# Fitting a minibinder to the strands of a glyoxalase

A phenylalanine juts from a strand of our target, a glyoxalase from Bacteroidota, and meets two helices of an 85-residue minibinder. Every structure here is modeled and every outcome computed, so read each effect on binding as a prediction, not a measurement.

Target sequence: MEFQSVSPNLYVSHLATSMYFYTQLGFSATAVFPEGDEPIFAMMQNNGVTILLQTIDSLGDDLPEIPRQRSGAILLYFQVNKIRELAEKVGSFTAILKPLETTFYGATEFSVVDPDGFVLTFAEDE

Starting binder: GRYEMVVSFDVDDIIKEMEKLEEKFEDLSEEDFSKVLMAVIAMAPAPSLRKEAKEYAKSFGIDVEVEEEEIDGEPKLVFRFKVKN

That phenylalanine is the target's Phe33. Its Ile40, Phe41, Met43 and Leu52 extend the hydrophobic surface, while its Glu35 and Gln54 offer hydrogen bonds. The binder faces them mainly with helices 2 and 3. Each candidate mutates the working design, the best binder so far, beginning with the starting sequence.

## K35V/A42S/A53I

What happens to affinity when K35V/A42S/A53I enters the binder? Predicted affinity falls sharply.

In the working design, Ala42 and Ala53 rest against the target's Phe33, and the backbone of Lys35 hydrogen-bonds to the target's Glu35. The candidate has no reliable bound position. A hydroxyl or a branched chain beside the ring may spoil a close fit.

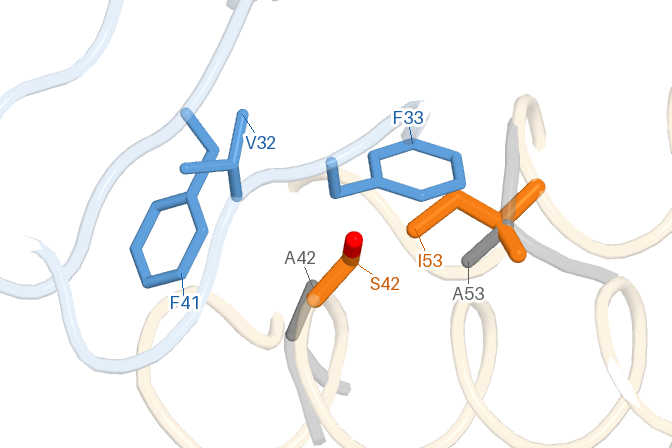
A42S and A53I are laid onto the earlier pose near target Val32, Phe33 and Phe41, with old side chains gray, new ones orange and target residues blue. Throughout, dashed lines are the polar contacts of just the one model drawn; a bond that most other predictions lack is treated as absent in the text.

## D32E/E52K

Is it true that D32E/E52K would leave binding unaffected? No, predicted binding drops steeply.

The binder's Asp32, in helix 2, makes no lasting contact, and its Glu52, in helix 3, only grazes target Phe33 and Ile40. Such slight contacts do not explain why this candidate cannot be placed with confidence.

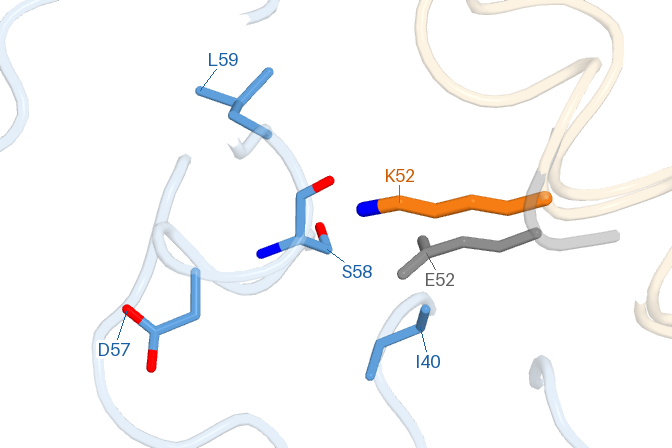
E52K is overlaid on the earlier pose beside target Ile40, Asp57, Ser58 and Leu59.

## A39L/I41L/Y56W

Does A39L/I41L/Y56W leave binding intact? No, it severely impairs modeled binding.

Beforehand, the binder's Ala39 meets target Phe33, its Ile41 meets target Ala31, and its Tyr56 lies against target Phe33 and Pro34. Afterward, no convincing complex forms. All the replacements are hydrophobic, so size or shape is the likelier problem.

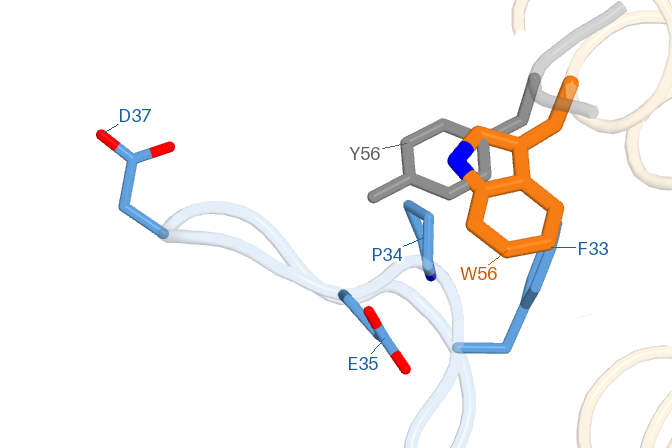
Y56W is shown with target Phe33, Pro34, Glu35 and Asp37.

## S48N/E52L/A53W

How would you sum up the consequence of S48N/E52L/A53W? Greatly reduced binding is predicted.

These mutations all sit in helix 3, where Ser48 hydrogen-bonds to target Gln54 and Ala53 touches target Phe33. The candidate's placement is uncertain. Asparagine could misalign the hydrogen bond, and tryptophan needs far more room than a methyl group.

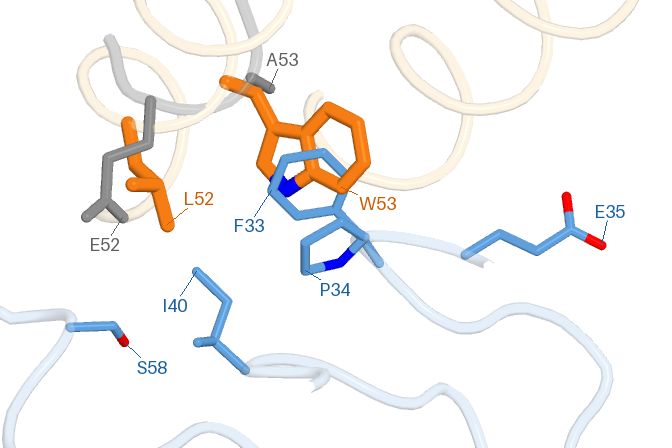
A53W and E52L are superimposed on the earlier pose with target Phe33, Pro34, Glu35, Ile40 and Ser58.

## A42V/L49T/E52Q

Does A42V/L49T/E52Q show enhanced affinity over the working design? No, its computed affinity is much diminished.

The binder's Leu49 reaches across target Ile40, Phe41 and Gln54, while its Ala42 nestles against target Phe33 and Phe41. No dependable arrangement replaces these contacts. Threonine may cover too little hydrophobic surface, and valine may crowd the rings.

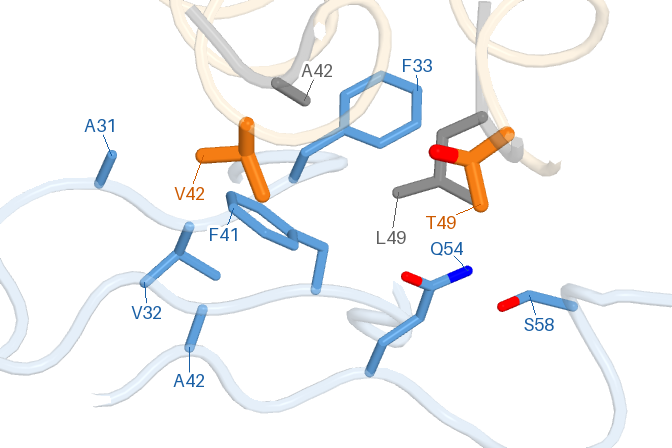
L49T and A42V are laid onto the earlier pose among target Ala31, Val32, Phe33, Phe41, Ala42, Gln54 and Ser58.

## L49I/E52P/Y56L

What is the effect of L49I/E52P/Y56L on binding, in brief? Strongly negative, by prediction.

The binder's Leu49 and Tyr56 hold helix 3 against target Phe41 and Phe33 respectively, whereas the candidate finds no clear seat. Proline lacks the backbone hydrogen a helix needs and may distort it, though either of the other mutations could also disturb packing.

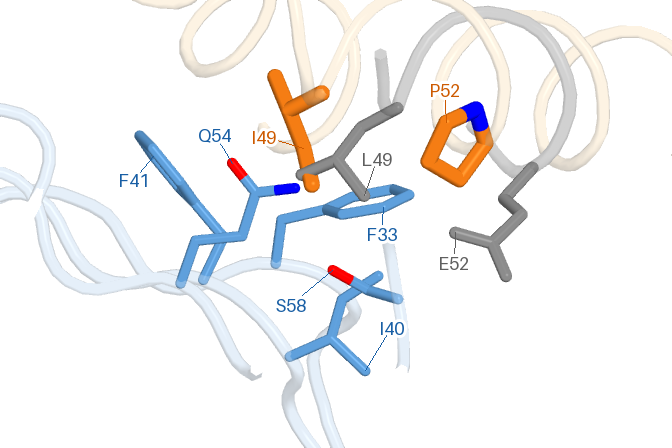
L49I and E52P appear with target Phe33, Ile40, Phe41, Gln54 and Ser58.

## A53S/Y56K

What happens to affinity when A53S/Y56K is introduced? It is predicted to fall a long way.

Both binder positions touch target Phe33, and Tyr56 also meets target Pro34. With a hydroxyl and a flexible, charged chain in their place, the complex is poorly defined. Aromatic rings fit well against phenylalanine and proline, so lost nonpolar packing is a plausible cause.

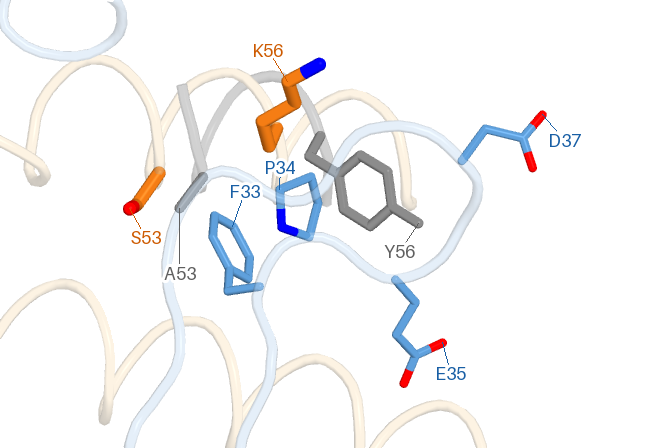
Y56K and A53S are shown with target Phe33, Pro34, Glu35 and Asp37.

## M38Q/A53I

Would M38Q/A53I leave binding unaffected? No, modeled binding drops heavily.

The binder's Met38, in helix 2, lies along target Ala31 and Glu35. Glutamine has similar reach but is costlier to bury, and isoleucine at binder position 53 again adds bulk beside target Phe33. Either could explain why no trustworthy pose emerges.

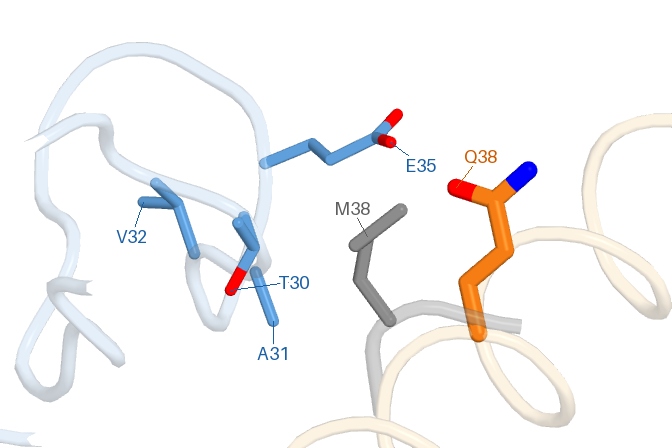
M38Q is shown with target Thr30, Ala31, Val32 and Glu35.

## A39S/E52S/Y56K

Does A39S/E52S/Y56K leave binding intact? No, it is expected to impair binding badly.

The binder's Ala39 and Tyr56 approach target Phe33 from different helices. The candidate makes both more polar and has no settled position. Serine also favors helices less than alanine or glutamate does, so the fold itself may suffer.

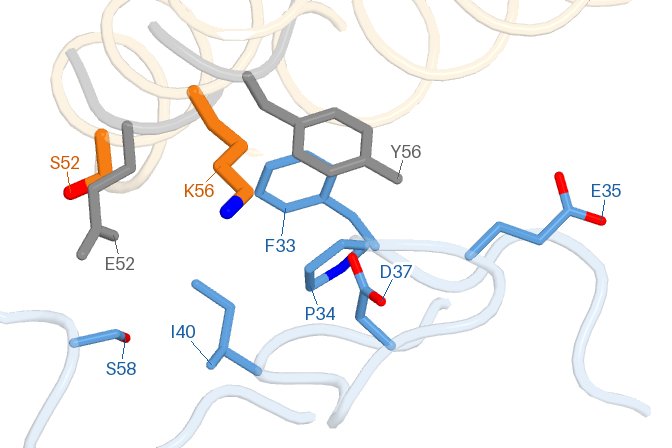
Y56K and E52S are overlaid on the earlier pose near target Phe33, Pro34, Glu35, Asp37, Ile40 and Ser58.

## S34W/K35R/I41Y

What does S34W/K35R/I41Y mean for binding overall? Much reduced binding, according to the prediction.

The binder's Ser34 and the backbone of its Lys35 hydrogen-bond to target Glu35, and its Ile41 covers target Ala31. The candidate's contacts cannot be read reliably. Arginine preserves the charge, but the new rings may be hard to accommodate together along helix 2.

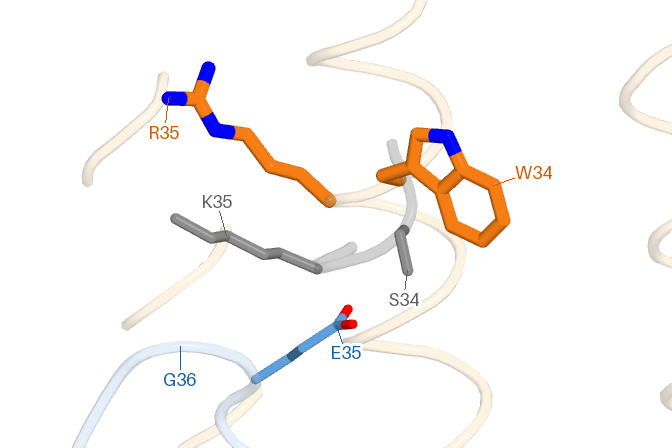
S34W and K35R are laid onto the earlier pose beside target Glu35 and Gly36.

## K35R/A53E

Does K35R/A53E enhance affinity over the working design? No, predicted affinity is greatly diminished.

The binder's Lys35 leans on target Glu35 and its Ala53 on target Phe33, but the mutated binder has no credible placement. Burying a carboxylate against a nonpolar ring is probably costly, although arginine may share the blame.

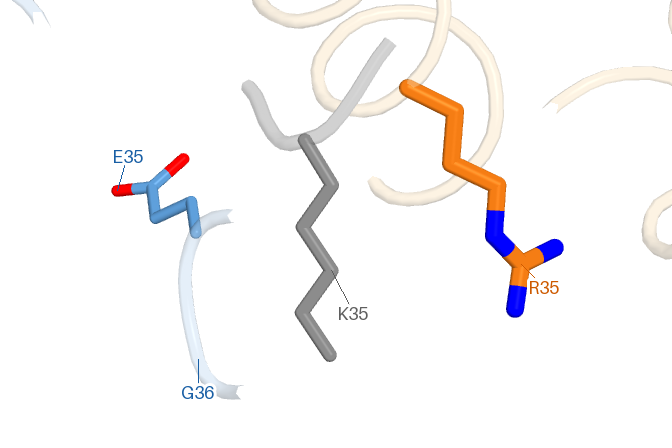
K35R is superimposed on the earlier pose with target Glu35 and Gly36.

## A46F/E52D

In short, how does A46F/E52D affect binding? The computed effect is very negative.

The binder's Ala46, in the loop between helices 2 and 3, touches target Phe41, while its Glu52 sits at the rim. The candidate docks unconvincingly. Phenylalanine may not fit under the loop, and aspartate may weaken helix 3.

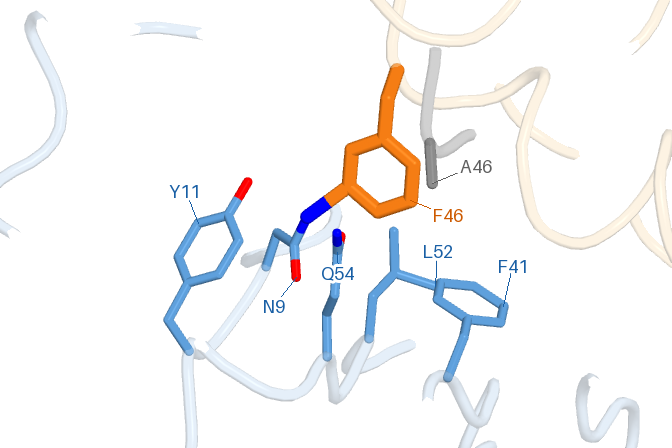
A46F appears with target Asn9, Tyr11, Phe41, Leu52 and Gln54.

## E23S/P45Y

What happens to affinity when E23S/P45Y enters the binder? Predicted affinity rises sharply.

The binder's Pro45, at the end of helix 2, contacts target Phe41 and Leu52. Tyr45 keeps both and also reaches target Met43, and elsewhere the binder's Met38 picks up target Val32. A broad ring plausibly covers this hydrophobic patch better than compact proline does.

Binder position 23, in helix 1, has no lasting contact before or after. Tyrosine is therefore the likelier contributor, though neither mutation is tested alone. Both carry forward, and this candidate replaces the starting sequence as the working design.

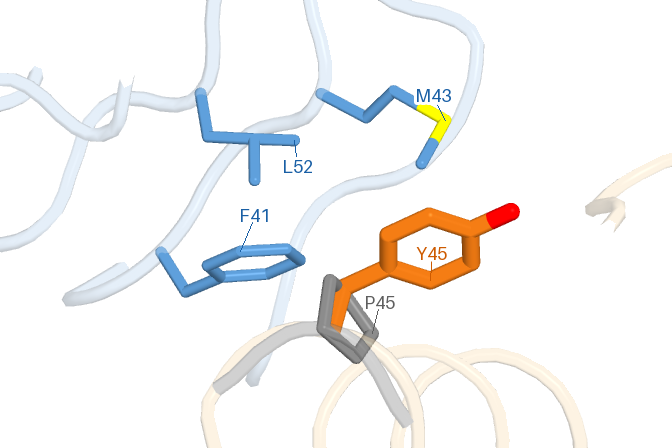
P45Y is shown with target Phe41, Met43 and Leu52.

## E31T/L49Y/Y56F

Is it true that E31T/L49Y/Y56F would leave binding unaffected? No, expected binding plunges.

The binder's Glu31 only brushes target Glu35, but its Leu49 sits against target Ile40, Phe41 and Gln54, where tyrosine may be too large. Its Tyr56, beside target Phe33 and Pro34, also loses a hydroxyl. With no reliable complex to inspect, the cause stays open.

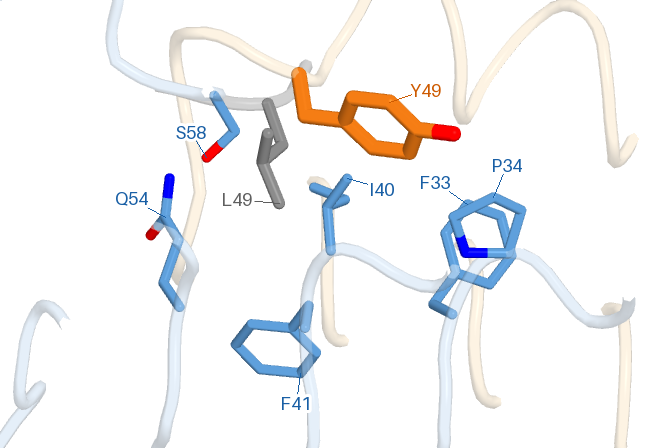
L49Y appears among target Phe33, Pro34, Ile40, Phe41, Gln54 and Ser58.

## M38I/L49F

Does M38I/L49F leave binding intact? No, it greatly impairs predicted binding.

The binder's flexible Met38 follows target Ala31, Val32 and Glu35, and its Leu49 fits beside target Phe41. Although both positions stay hydrophobic, the bound arrangement becomes doubtful. This suggests that shape matters as well as greasiness.

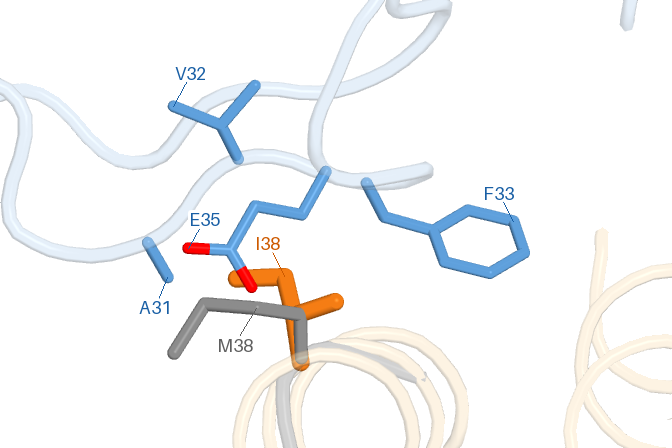
M38I is laid onto the earlier pose with target Ala31, Val32, Phe33 and Glu35.

## S34H/E52K/L77W

How would you summarize the consequence of S34H/E52K/L77W? Enhanced binding is predicted.

The binder's His34 keeps the hydrogen bond that serine makes to target Glu35 and adds packing against it, though the backbone bond from binder Lys35 is lost. The binder's Lys52 skims target Phe33, Ile40 and now Ser58, and its Trp77, in strand 3, makes no sustained contact.

Histidine's added packing may help, and lysine may suit a site bordered by acidic residues. Yet E52K also belongs to the much poorer D32E/E52K candidate, so it guarantees nothing. All three mutations join the working design.

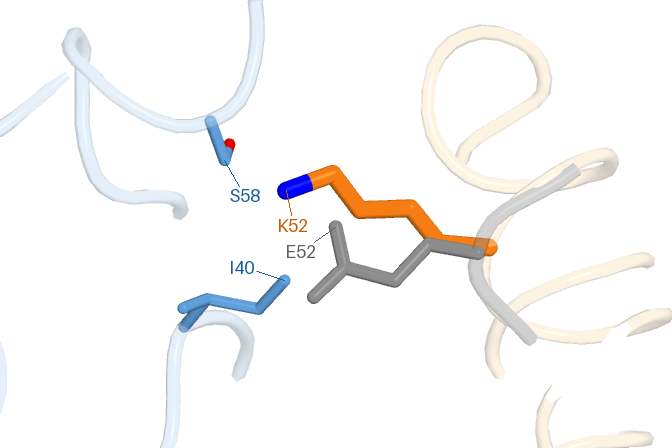
E52K is shown beside target Ile40 and Ser58.

## G1S/V11R/M38N

Does G1S/V11R/M38N show enhanced affinity over the working design? No, modeled affinity is diminished.

In helix 1, Arg11 retains valine's contacts with target Thr30 and Met43 and adds hydrogen bonds to that threonine's side chain and backbone. The binder's Asn38 hydrogen-bonds to target Glu35 and the backbone of target Val32, but gives up methionine's packing against target Ala31 and Glu35. The binder's Lys35 regains contact with that glutamate, and its position 1 stays out of the interface.

New hydrogen bonds must repay the cost of stripping water from polar groups, and these may not cover both that and the lost packing. The working design stays unchanged.

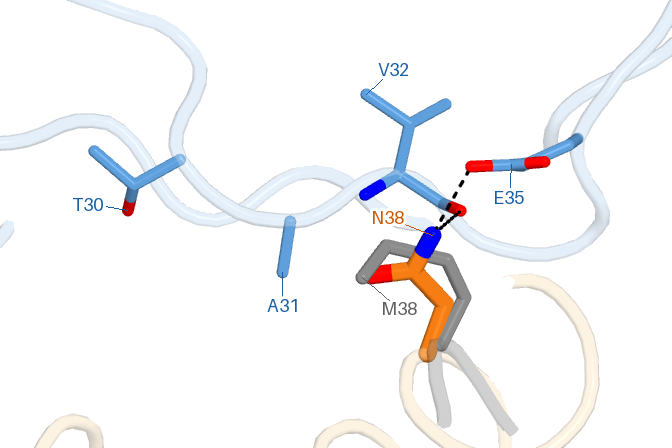
M38N appears with target Thr30, Ala31, Val32 and Glu35.

## E23S/S34H/P45Y/E52K/L77W

The best design overall combines E23S/P45Y with S34H/E52K/L77W. Its interface is modeled with confidence, and it is predicted to bind far better than the starting binder.

Final sequence: GRYEMVVSFDVDDIIKEMEKLESKFEDLSEEDFHKVLMAVIAMAYAPSLRKKAKEYAKSFGIDVEVEEEEIDGEPKWVFRFKVKN

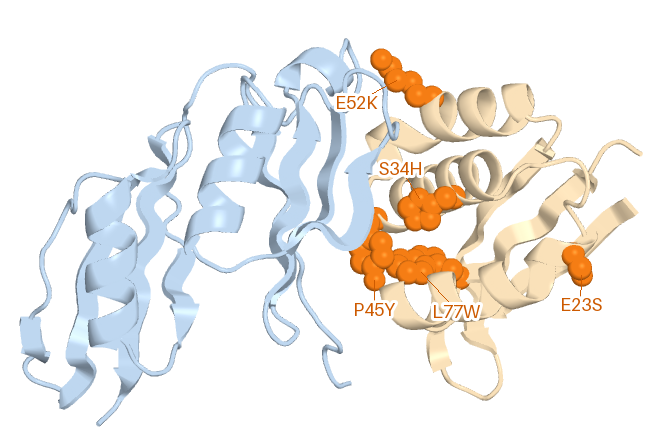
The whole final complex shows the target in pale blue and the binder in pale orange, with side chains that differ from the start as orange spheres.

## What this target wants from a binder

The predictions favor a close, nonpolar fit around the target's Phe33 and Phe41. The binder supplies it with small alanines at 39, 42, 46 and 53, together with Leu49 and Tyr56. Its Met38 and Ile41 cover the strand around target Ala31, and its Val11 meets target Thr30 and Met43.

Around that core, the favored design places tyrosine at binder position 45, over target Met43 and Leu52. It also has hydrogen-bonding side chains at the edges: binder His34 for target Glu35 and binder Ser48 for target Gln54.

The predictions disfavor candidates that add bulk or polarity at the alanines, reshape Leu49, replace Tyr56, or trade Met38 for a branched or polar residue. Because the mutations come in groups, each preference is an inference. Together they favor preserving the snug core and extending packing at its edges over exchanging hydrophobic contact for extra hydrogen bonds.